# Antibody variants against a DUF4258 domain-containing protein

The binder covers a surface of a bacterial DUF4258 domain-containing protein that is built from helices, strands and connecting loops. The helices present acidic, basic and hydrophobic side chains, while the strands contribute aromatic rings.

Target: MLKIAWIHSCVRKSKYYFSKHADQERQNDELIFEEVEEALLSARIIEHYKDTGRGESCLTVGFTNSGKPIHMVCGKRGSWLAVVTVYIPRPPKFKTIYERGKK

Starting antibody Fv: VH: EVQLVQSGAEVKKPGESLKISCKGSGYTVSHSSIAWVRQMPGKGLEWMGMIRISTSIIRYSPSFQGQVTISADKSITTAYLQWSSLKASDTAMYYCARTNPNTPDMLDYWGQGTLVTVSS VL: DIVMTQTPLSSPVTLGQPASISCRSSQSLEIDPDNIFLSWLQQRPGQPPRLLIYKASNRASGVPDRFSGSGAGTDFTLKISRVEAEDVGVYYCMQTLGGLFTFGGGTKVEIK

Here is the predicted structure of the unmutated complex.
Amino acid sequence: MLKIAWIHSCVRKSKYYFSKHADQERQNDELIFEEVEEALLSARIIEHYKDTGRGESCLTVGFTNSGKPIHMVCGKRGSWLAVVTVYIPRPPKFKTIYERGKK
Amino acid sequence: EVQLVQSGAEVKKPGESLKISCKGSGYTVSHSSIAWVRQMPGKGLEWMGMIRISTSIIRYSPSFQGQVTISADKSITTAYLQWSSLKASDTAMYYCARTNPNTPDMLDYWGQGTLVTVSS
Amino acid sequence: DIVMTQTPLSSPVTLGQPASISCRSSQSLEIDPDNIFLSWLQQRPGQPPRLLIYKASNRASGVPDRFSGSGAGTDFTLKISRVEAEDVGVYYCMQTLGGLFTFGGGTKVEIK
Repeated sequence: MLKIAWIHSCVRKSKYYFSKHADQERQNDELIFEEVEEALLSARIIEHYKDTGRGESCLTVGFTNSGKPIHMVCGKRGSWLAVVTVYIPRPPKFKTIYERGKK
Repeated sequence: EVQLVQSGAEVKKPGESLKISCKGSGYTVSHSSIAWVRQMPGKGLEWMGMIRISTSIIRYSPSFQGQVTISADKSITTAYLQWSSLKASDTAMYYCARTNPNTPDMLDYWGQGTLVTVSS
Repeated sequence: DIVMTQTPLSSPVTLGQPASISCRSSQSLEIDPDNIFLSWLQQRPGQPPRLLIYKASNRASGVPDRFSGSGAGTDFTLKISRVEAEDVGVYYCMQTLGGLFTFGGGTKVEIK
């Protein structure tokens, strides 16, 4: 099971990368690399996902230094942290930045 | 316009301290890292280390760990490279470069260089 | 750490002819095809370095299309399709894997 301390350690060591999808979604939301890094360093895990063939992953929530909340799906790929998806959480999918909405 | 402006040339004696600077402008400086690169006379480029301005996280090349101090003052958008005791072998050109805010492995803008001469 | 080996050390080239520069790393710089941590820099005489290529094959803004990068894993190539007088200088490969950068030894391109 992924632990937040390991995620923070990978980020501090620059032992992480963005998937093509995450990089595109980040840029579509006009989030620069350092903003996502800020959010990763403040992140907490809010959902855990079992390995379905690509390794285990988790949903995290973190904040940019300016206070913007962002969601990041993080996975372990070997000894590397992969950032698989990045997005700004929005209603109705998310009731709050911590909770999924109904339906 | 993105610019990195470095402090002027220095002539020093062995054993003296020195702090050189790299001031960024024309972009959100807190959203970039600043790398320091040494070029000894007639030689290639050597990466010394890097500082993430927003978090103050520093990574040093193993060859330079303990030999220099990298720091930043976010309030005046400036990064620093510092020696506590210079050696003649520190004679070199020193460049700063920034990481691109969207692609952190791109050193896309470079300072003009600071020539440091250390001699008796 | 990761060692970068460049060849040749010097590449004298007739104006208008191609040049090719090779770079080999001691470890793979490729996590996947979209994450290749290899860049190429140009340093003209008396000038600071300039970024040419990032992620092995992407030209930086303002870089002419006569410059192209290729390669994967541990073997990378920079090509100049038709060398111009302004292309004189030293070219460096640079690896950026894991936030610890290293440079190749450089290749001097000069007009013969």

All structures and outcomes here are computed predictions, and none has been tested experimentally. Antibody residues are marked HC (heavy chain) or LC (light chain) and numbered sequentially along each chain; unmarked residues belong to the target. Each variant is made from and compared with the current lead, initially the starting design.

## The light-chain loops around W80

Against the target, the LC I31V variant is predicted to perform worse than the current lead. This CDR-L1 residue rests against Y17 and W80 both before and after the mutation, but valine is one carbon smaller and probably fills the space less well. A new hydrogen bond from HC S54 to E38 does not compensate.

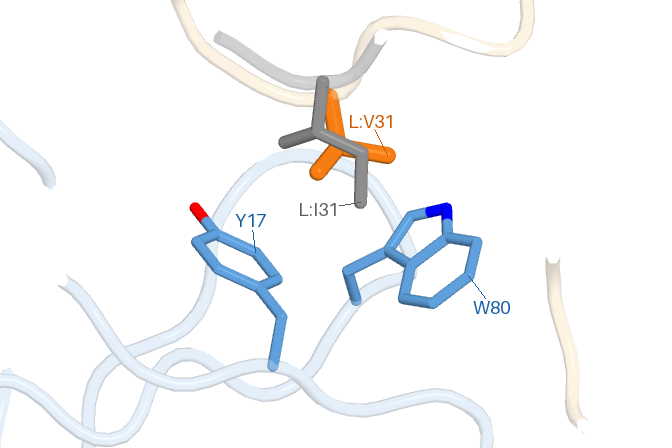
LC I31V beside Y17 and W80, with the old side chain in gray, the new one in orange and target residues in blue. Each close-up shows one of several predicted models, with close polar atoms joined by dashes; the text counts only contacts that most of the models share.

For LC G98R, predicted binding deteriorates sharply. The CDR-L3 glycine only grazes K13, S14 and W80. Arginine lies against W80 but brings its positive charge close to K15, so both repulsion and bulk may contribute to the loss.

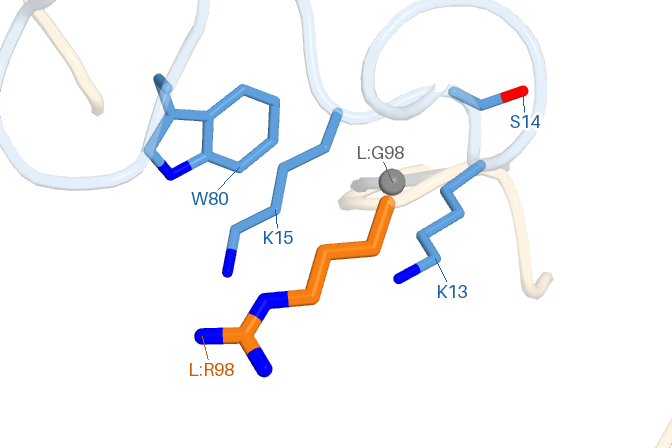
LC G98R with target K13, S14, K15 and W80.

With HC S33M + LC G99A in place, predicted binding falls steeply. The original serine in CDR-H1 and glycine in CDR-L3 make marginal contact with E34 and S14, respectively. The variant cannot be placed reliably on the target, and neither mutation can be blamed individually.

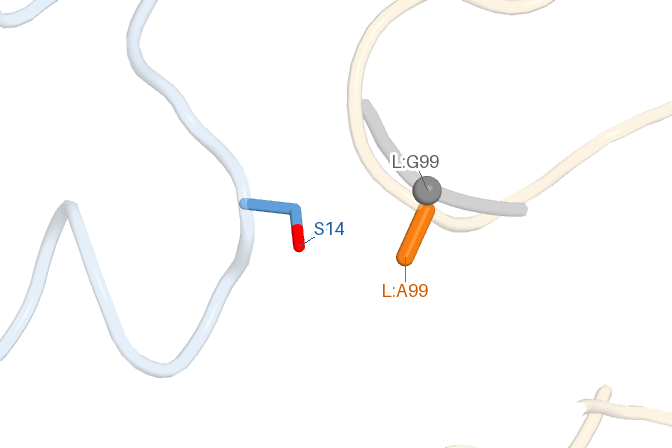
LC G99A near target S14.

## Contacts with I32, W80 and D23

The HC H31Y variant is expected to perform on par with the current lead, which is retained. Histidine and tyrosine at this CDR-H1 position both lean on I32, suggesting that either flat ring can cover the hydrophobic side chain.

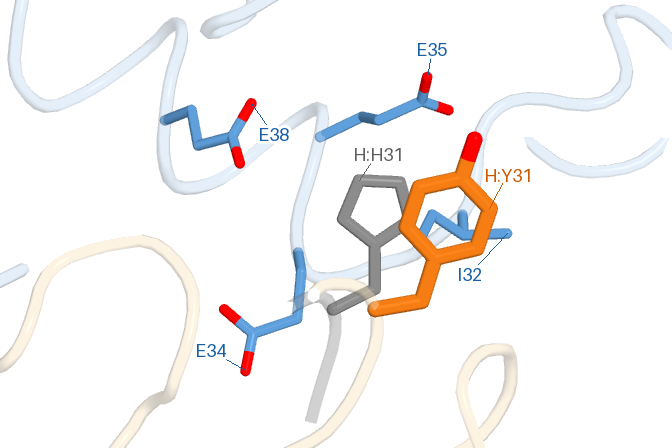
HC H31Y with target I32, E34, E35 and E38.

For LC G98I, modelled binding deteriorates. Isoleucine replaces glycine's light contacts with packing against W80, and HC S54 gains a hydrogen bond to E38. Since isoleucine is uncharged, the loss suggests that bulk is itself a liability here.

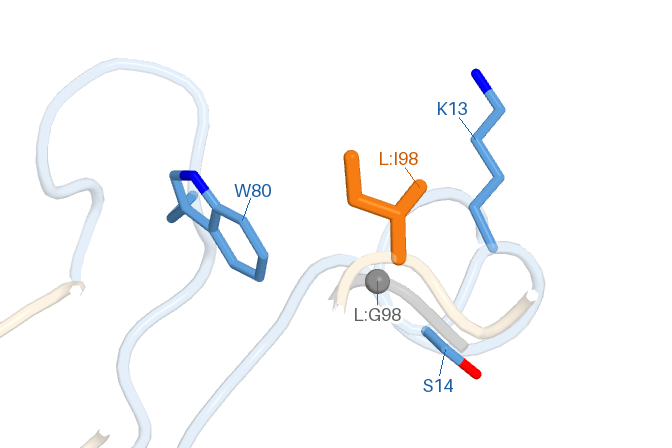
LC G98I with target K13, S14 and W80.

With LC K55F in place, predicted binding falls far below that of the current lead. The CDR-L2 lysine sits just within reach of D23, and phenylalanine removes a charge that could complement it. That explanation is tentative, because the variant has no dependable binding orientation.

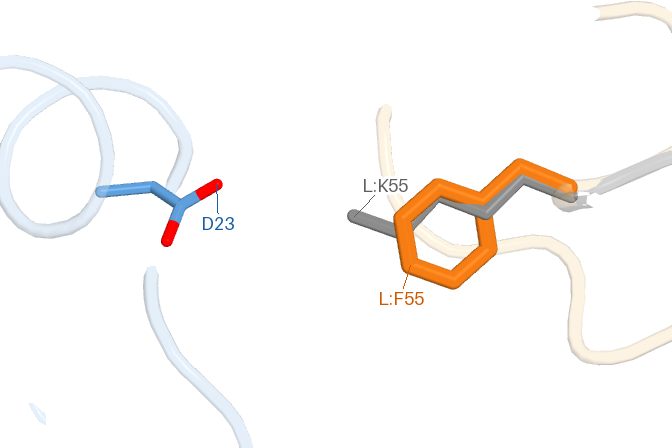
LC K55F near target D23, with the variant laid onto the earlier design's pose.

## The heavy-chain loops and the helical face

The HC S54A variant is predicted to match the current lead and is not carried forward. The CDR-H2 serine only brushes E34, E38 and N65, whereas alanine sits against E38 and hydrogen-bonds to N65 through its backbone. The hydroxyl appears dispensable in this background.

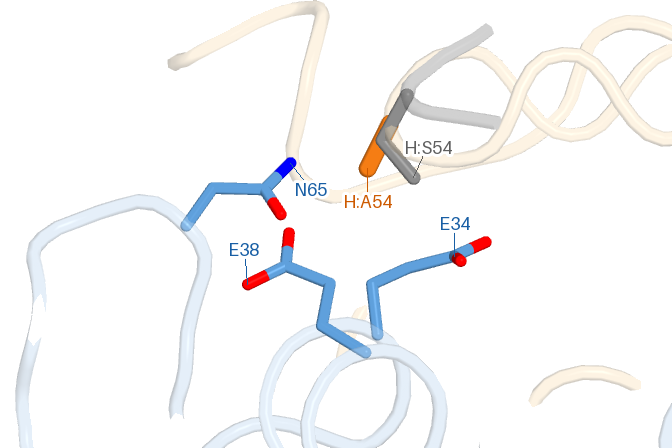
HC S54A with target E34, E38 and N65.

For HC N102E, computed binding weakens. The CDR-H3 asparagine hydrogen-bonds to R26 through both backbone and side chain, and glutamate exchanges this arrangement for a salt bridge. Well-placed neutral hydrogen bonds apparently suit this arginine better than an opposite charge does.

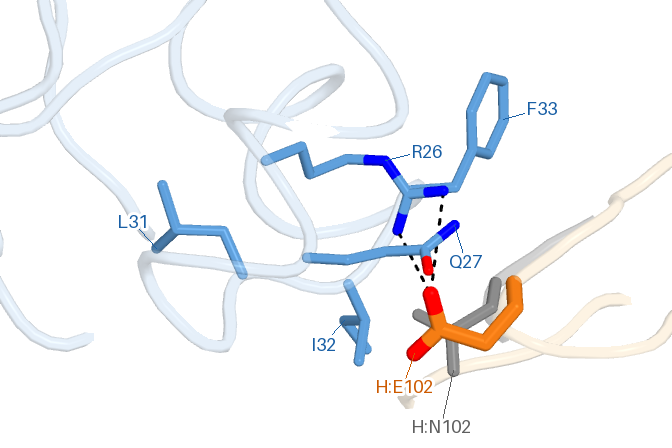
HC N102E with target R26, Q27, L31, I32 and F33.

With HC P104F + LC D32W in place, predicted binding drops sharply. In the current lead, the CDR-H3 proline rests on F33 and the CDR-L1 aspartate skims Y17. Large aromatic replacements may crowd the interface, but the modelled complex is too uncertain to show this, and their effects cannot be separated.

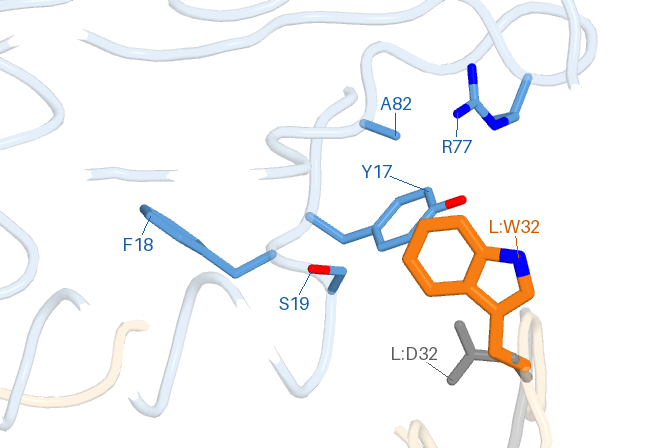
LC D32W with target Y17, F18, S19, R77 and A82, with the variant laid onto the earlier design's pose.

## The aromatic strands and the acidic patch

The LC G98A variant is predicted to outperform the current lead and replaces it. Like glycine, alanine makes only glancing contact with K13, S14 and W80. HC S54 gains a hydrogen bond to E38, but this also appears in weaker variants, so contacts alone do not explain the gain. A methyl group may steady the loop without the bulk of isoleucine or arginine.

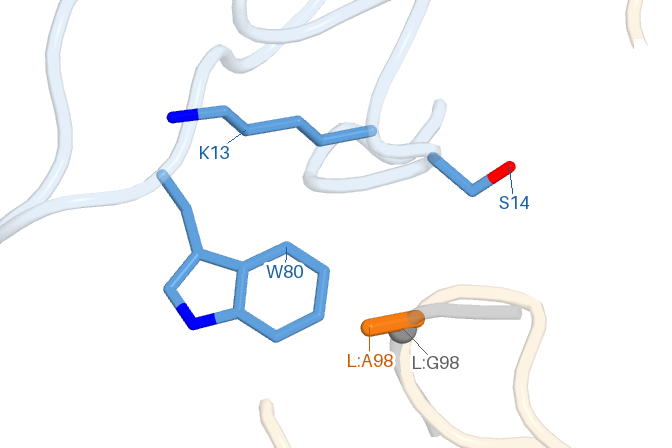
LC G98A with target K13, S14 and W80.

For HC S54K + LC N35V, predicted binding deteriorates. HC S54, which now hydrogen-bonds to E34, E38 and, through its backbone, N65, gives way to a lysine forming a salt bridge with E38. In CDR-L1, valine keeps asparagine's contact with Y17 but cannot hydrogen-bond to the F18 backbone. LC D32 gains a hold on Y17, while HC S33 loses its bond to E34, and HC R52 and HC T55 lose packing against E37 and L41, respectively. Either mutation could be responsible.

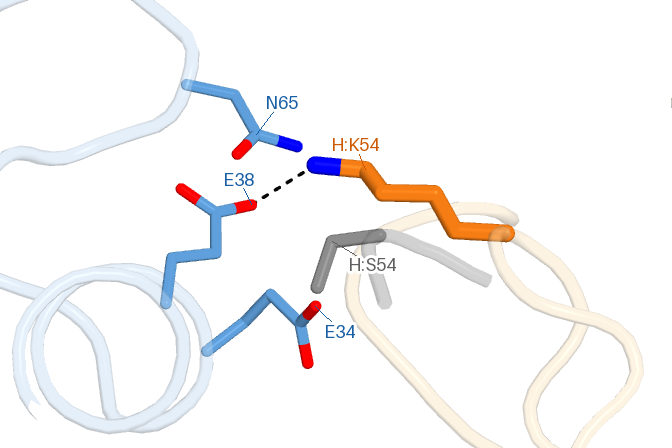
HC S54K with target E34, E38 and N65.

With LC N35M in place, modelled binding falls steeply. Methionine still lies against Y17 but lacks the amide that bonds to the F18 backbone. The hydrogen bonds from HC S33 to E34 and from HC S54 to E38 and N65 also disappear, suggesting that a poor fit here unsettles the heavy chain too.

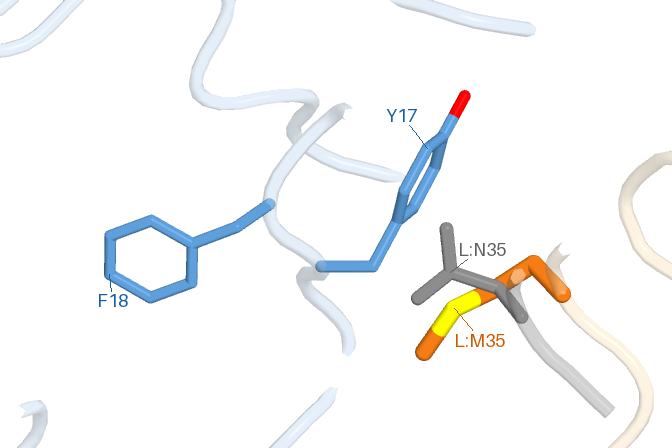
LC N35M with target Y17 and F18.

The HC S54N + HC T55K variant is expected to perform worse than the current lead. The serine's hydrogen bonds and the threonine's packing against E38 and L41 give way to faint contacts. Also lost are the bond from HC S33 to E34, the packing of HC R52 against E37, and the bond from HC R59 to the K13 backbone. Together, the larger side chains seem to keep CDR-H2 from seating closely.

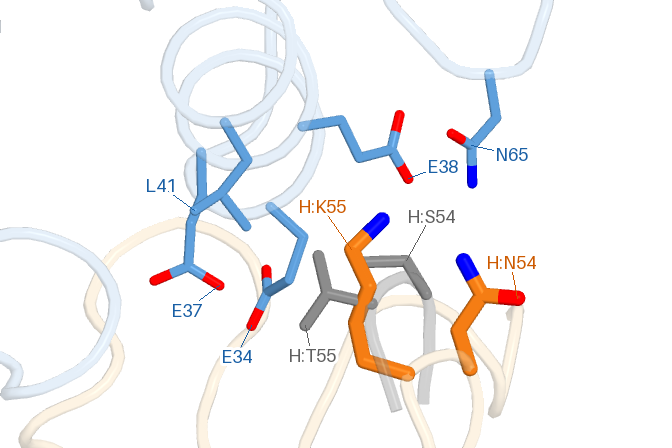
HC S54N + HC T55K with target E34, E37, E38, L41 and N65.

## The target segment from K13 to D23

For LC D34Y, predicted binding improves, and the variant becomes the current lead. The CDR-L1 aspartate rests only against K20, whereas tyrosine spreads across S19, K20 and D23 and hydrogen-bonds to D23. The ring probably helps by covering more surface while replacing a negative charge near D23 with a hydrogen-bond donor.

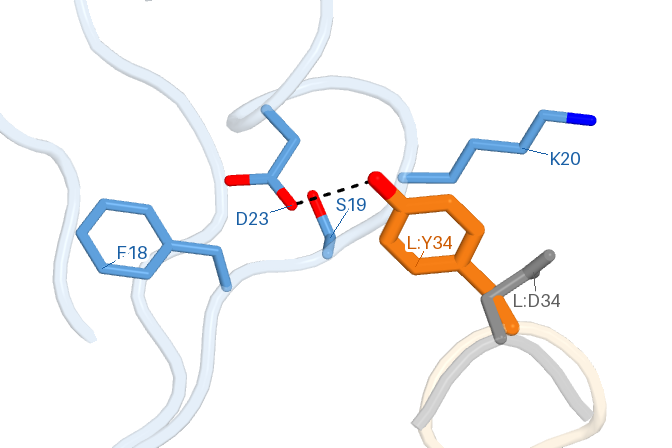
LC D34Y with target F18, S19, K20 and D23.

With LC I31V + LC A98H in place, computed binding falls. Valine keeps the contacts with Y17 and W80, while histidine reaches beyond alanine to press against K15 and W80 and hydrogen-bond to K15. Because LC I31V is unfavorable alone in the starting design, histidine's own effect is unclear, but its added contacts do not rescue the pair.

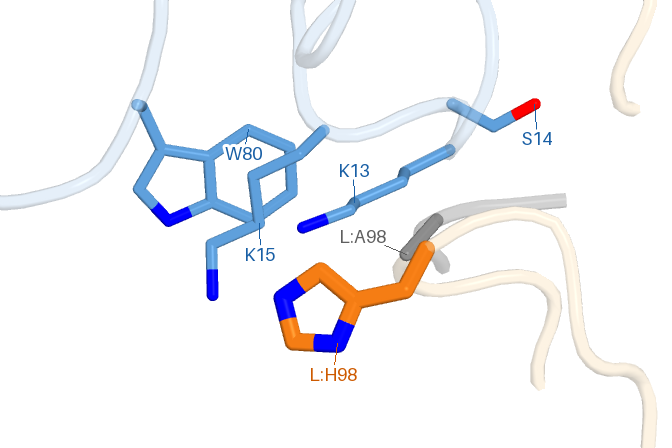
LC A98H with target K13, S14, K15 and W80.

The LC N35Q variant is predicted to perform worse than the current lead. Glutamine preserves both the Y17 packing and the hydrogen bond to the F18 backbone, although HC R59 loses a bond to S14. The amide alone seems insufficient, and the extra methylene may shift how the antibody sits.

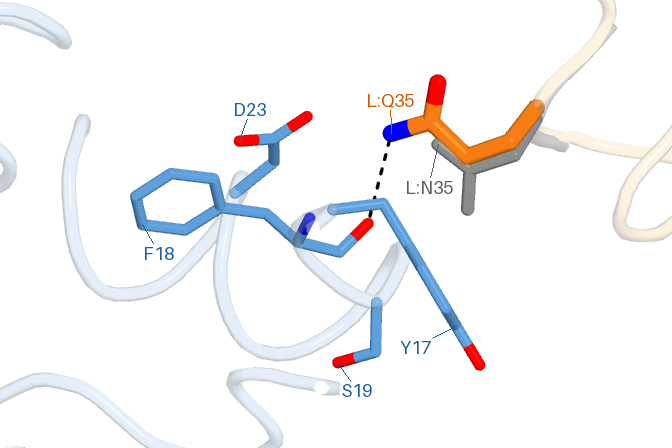
LC N35Q with target Y17, F18, S19 and D23.

## CDR-H1 and CDR-H2

For HC V29F + HC R59D, predicted binding improves, and both mutations enter the current lead. HC position 29, in CDR-H1, makes no persistent target contact as either residue. In CDR-H2, aspartate gives up arginine's packing against K13 and its bonds to the K13 backbone and S14, and only skirts R12 and S14. Meanwhile, HC R52 loses a salt bridge with E34 and gains hydrogen bonds to the backbone of V11 and R12. A negative charge may better suit this basic stretch, and phenylalanine may support its loop from within, but neither effect is isolated.

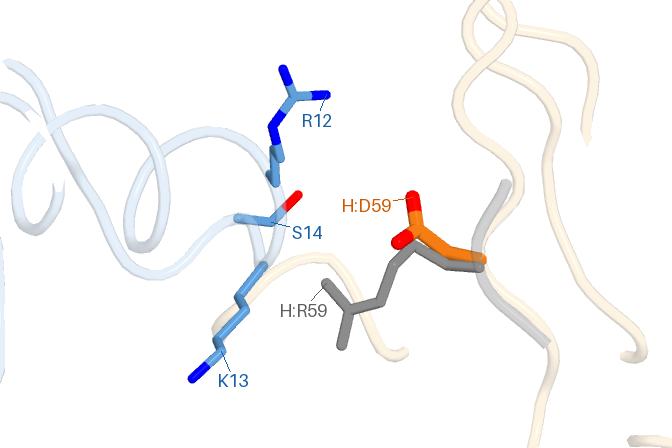
HC R59D with target R12, K13 and S14.

With HC H31Y in place in this new background, predicted binding stays level, and histidine is retained. Either ring again lies against I32, and tyrosine's hydroxyl adds no evident interaction.

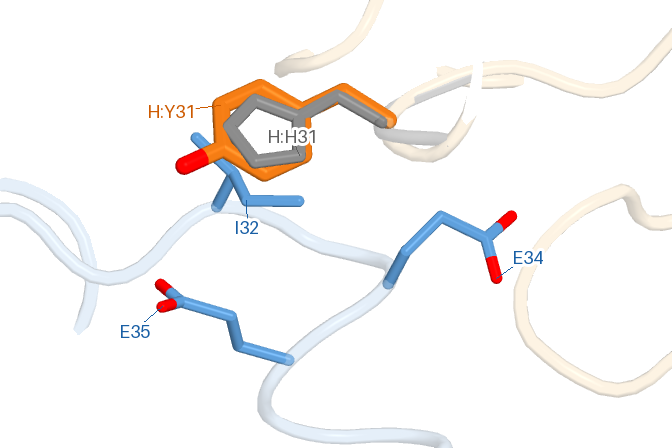
HC H31Y with target I32, E34 and E35.

## The whole interface

The best design overall carries HC V29F + HC R59D + LC D34Y + LC G98A. It is predicted to bind far better than the starting design, and its interface is modelled with confidence.

Final design: VH: EVQLVQSGAEVKKPGESLKISCKGSGYTFSHSSIAWVRQMPGKGLEWMGMIRISTSIIDYSPSFQGQVTISADKSITTAYLQWSSLKASDTAMYYCARTNPNTPDMLDYWGQGTLVTVSS VL: DIVMTQTPLSSPVTLGQPASISCRSSQSLEIDPYNIFLSWLQQRPGQPPRLLIYKASNRASGVPDRFSGSGAGTDFTLKISRVEAEDVGVYYCMQTLAGLFTFGGGTKVEIK

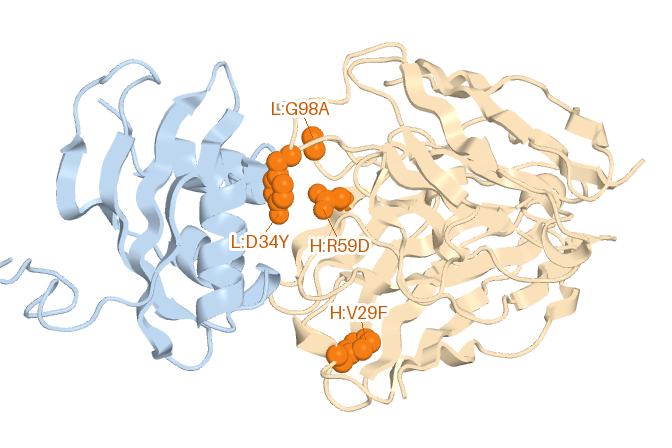
The final complex, with the target in pale blue, the binder in pale orange and side chains that differ from the start as orange spheres.

On the light chain, the predictions favor hydrophobic cover for the target's rings, with LC I31 against Y17 and W80 and LC L97 against W80. They also favor a short amide at LC 35 for the F18 backbone, tyrosine at LC 34 across S19, K20 and D23, and a small alanine at LC 98. Lysine is preferred to phenylalanine at LC 55, where it forms a salt bridge with D23 in the final model.

On the heavy chain, the favored design covers I32 and F33 with a ring at HC 31 and prolines at HC 101 and HC 104, while the neutral HC N102 holds R26. Small residues, HC S33 and HC S54, meet the acidic E34 and E38, and HC T55 and HC I57 rest against L41 and R12, respectively. HC R52 links E37 with S14 and the backbone of V11 and R12, with HC F29 and HC D59 favored as a pair.

The predictions argue against bulk at LC 98, especially with a positive charge near K15, against shortening LC I31, and against lengthening LC N35 or removing its amide. They also disfavor enlarging HC S54 and HC T55 together, and trading the hydrogen bonds to R26 for a salt bridge.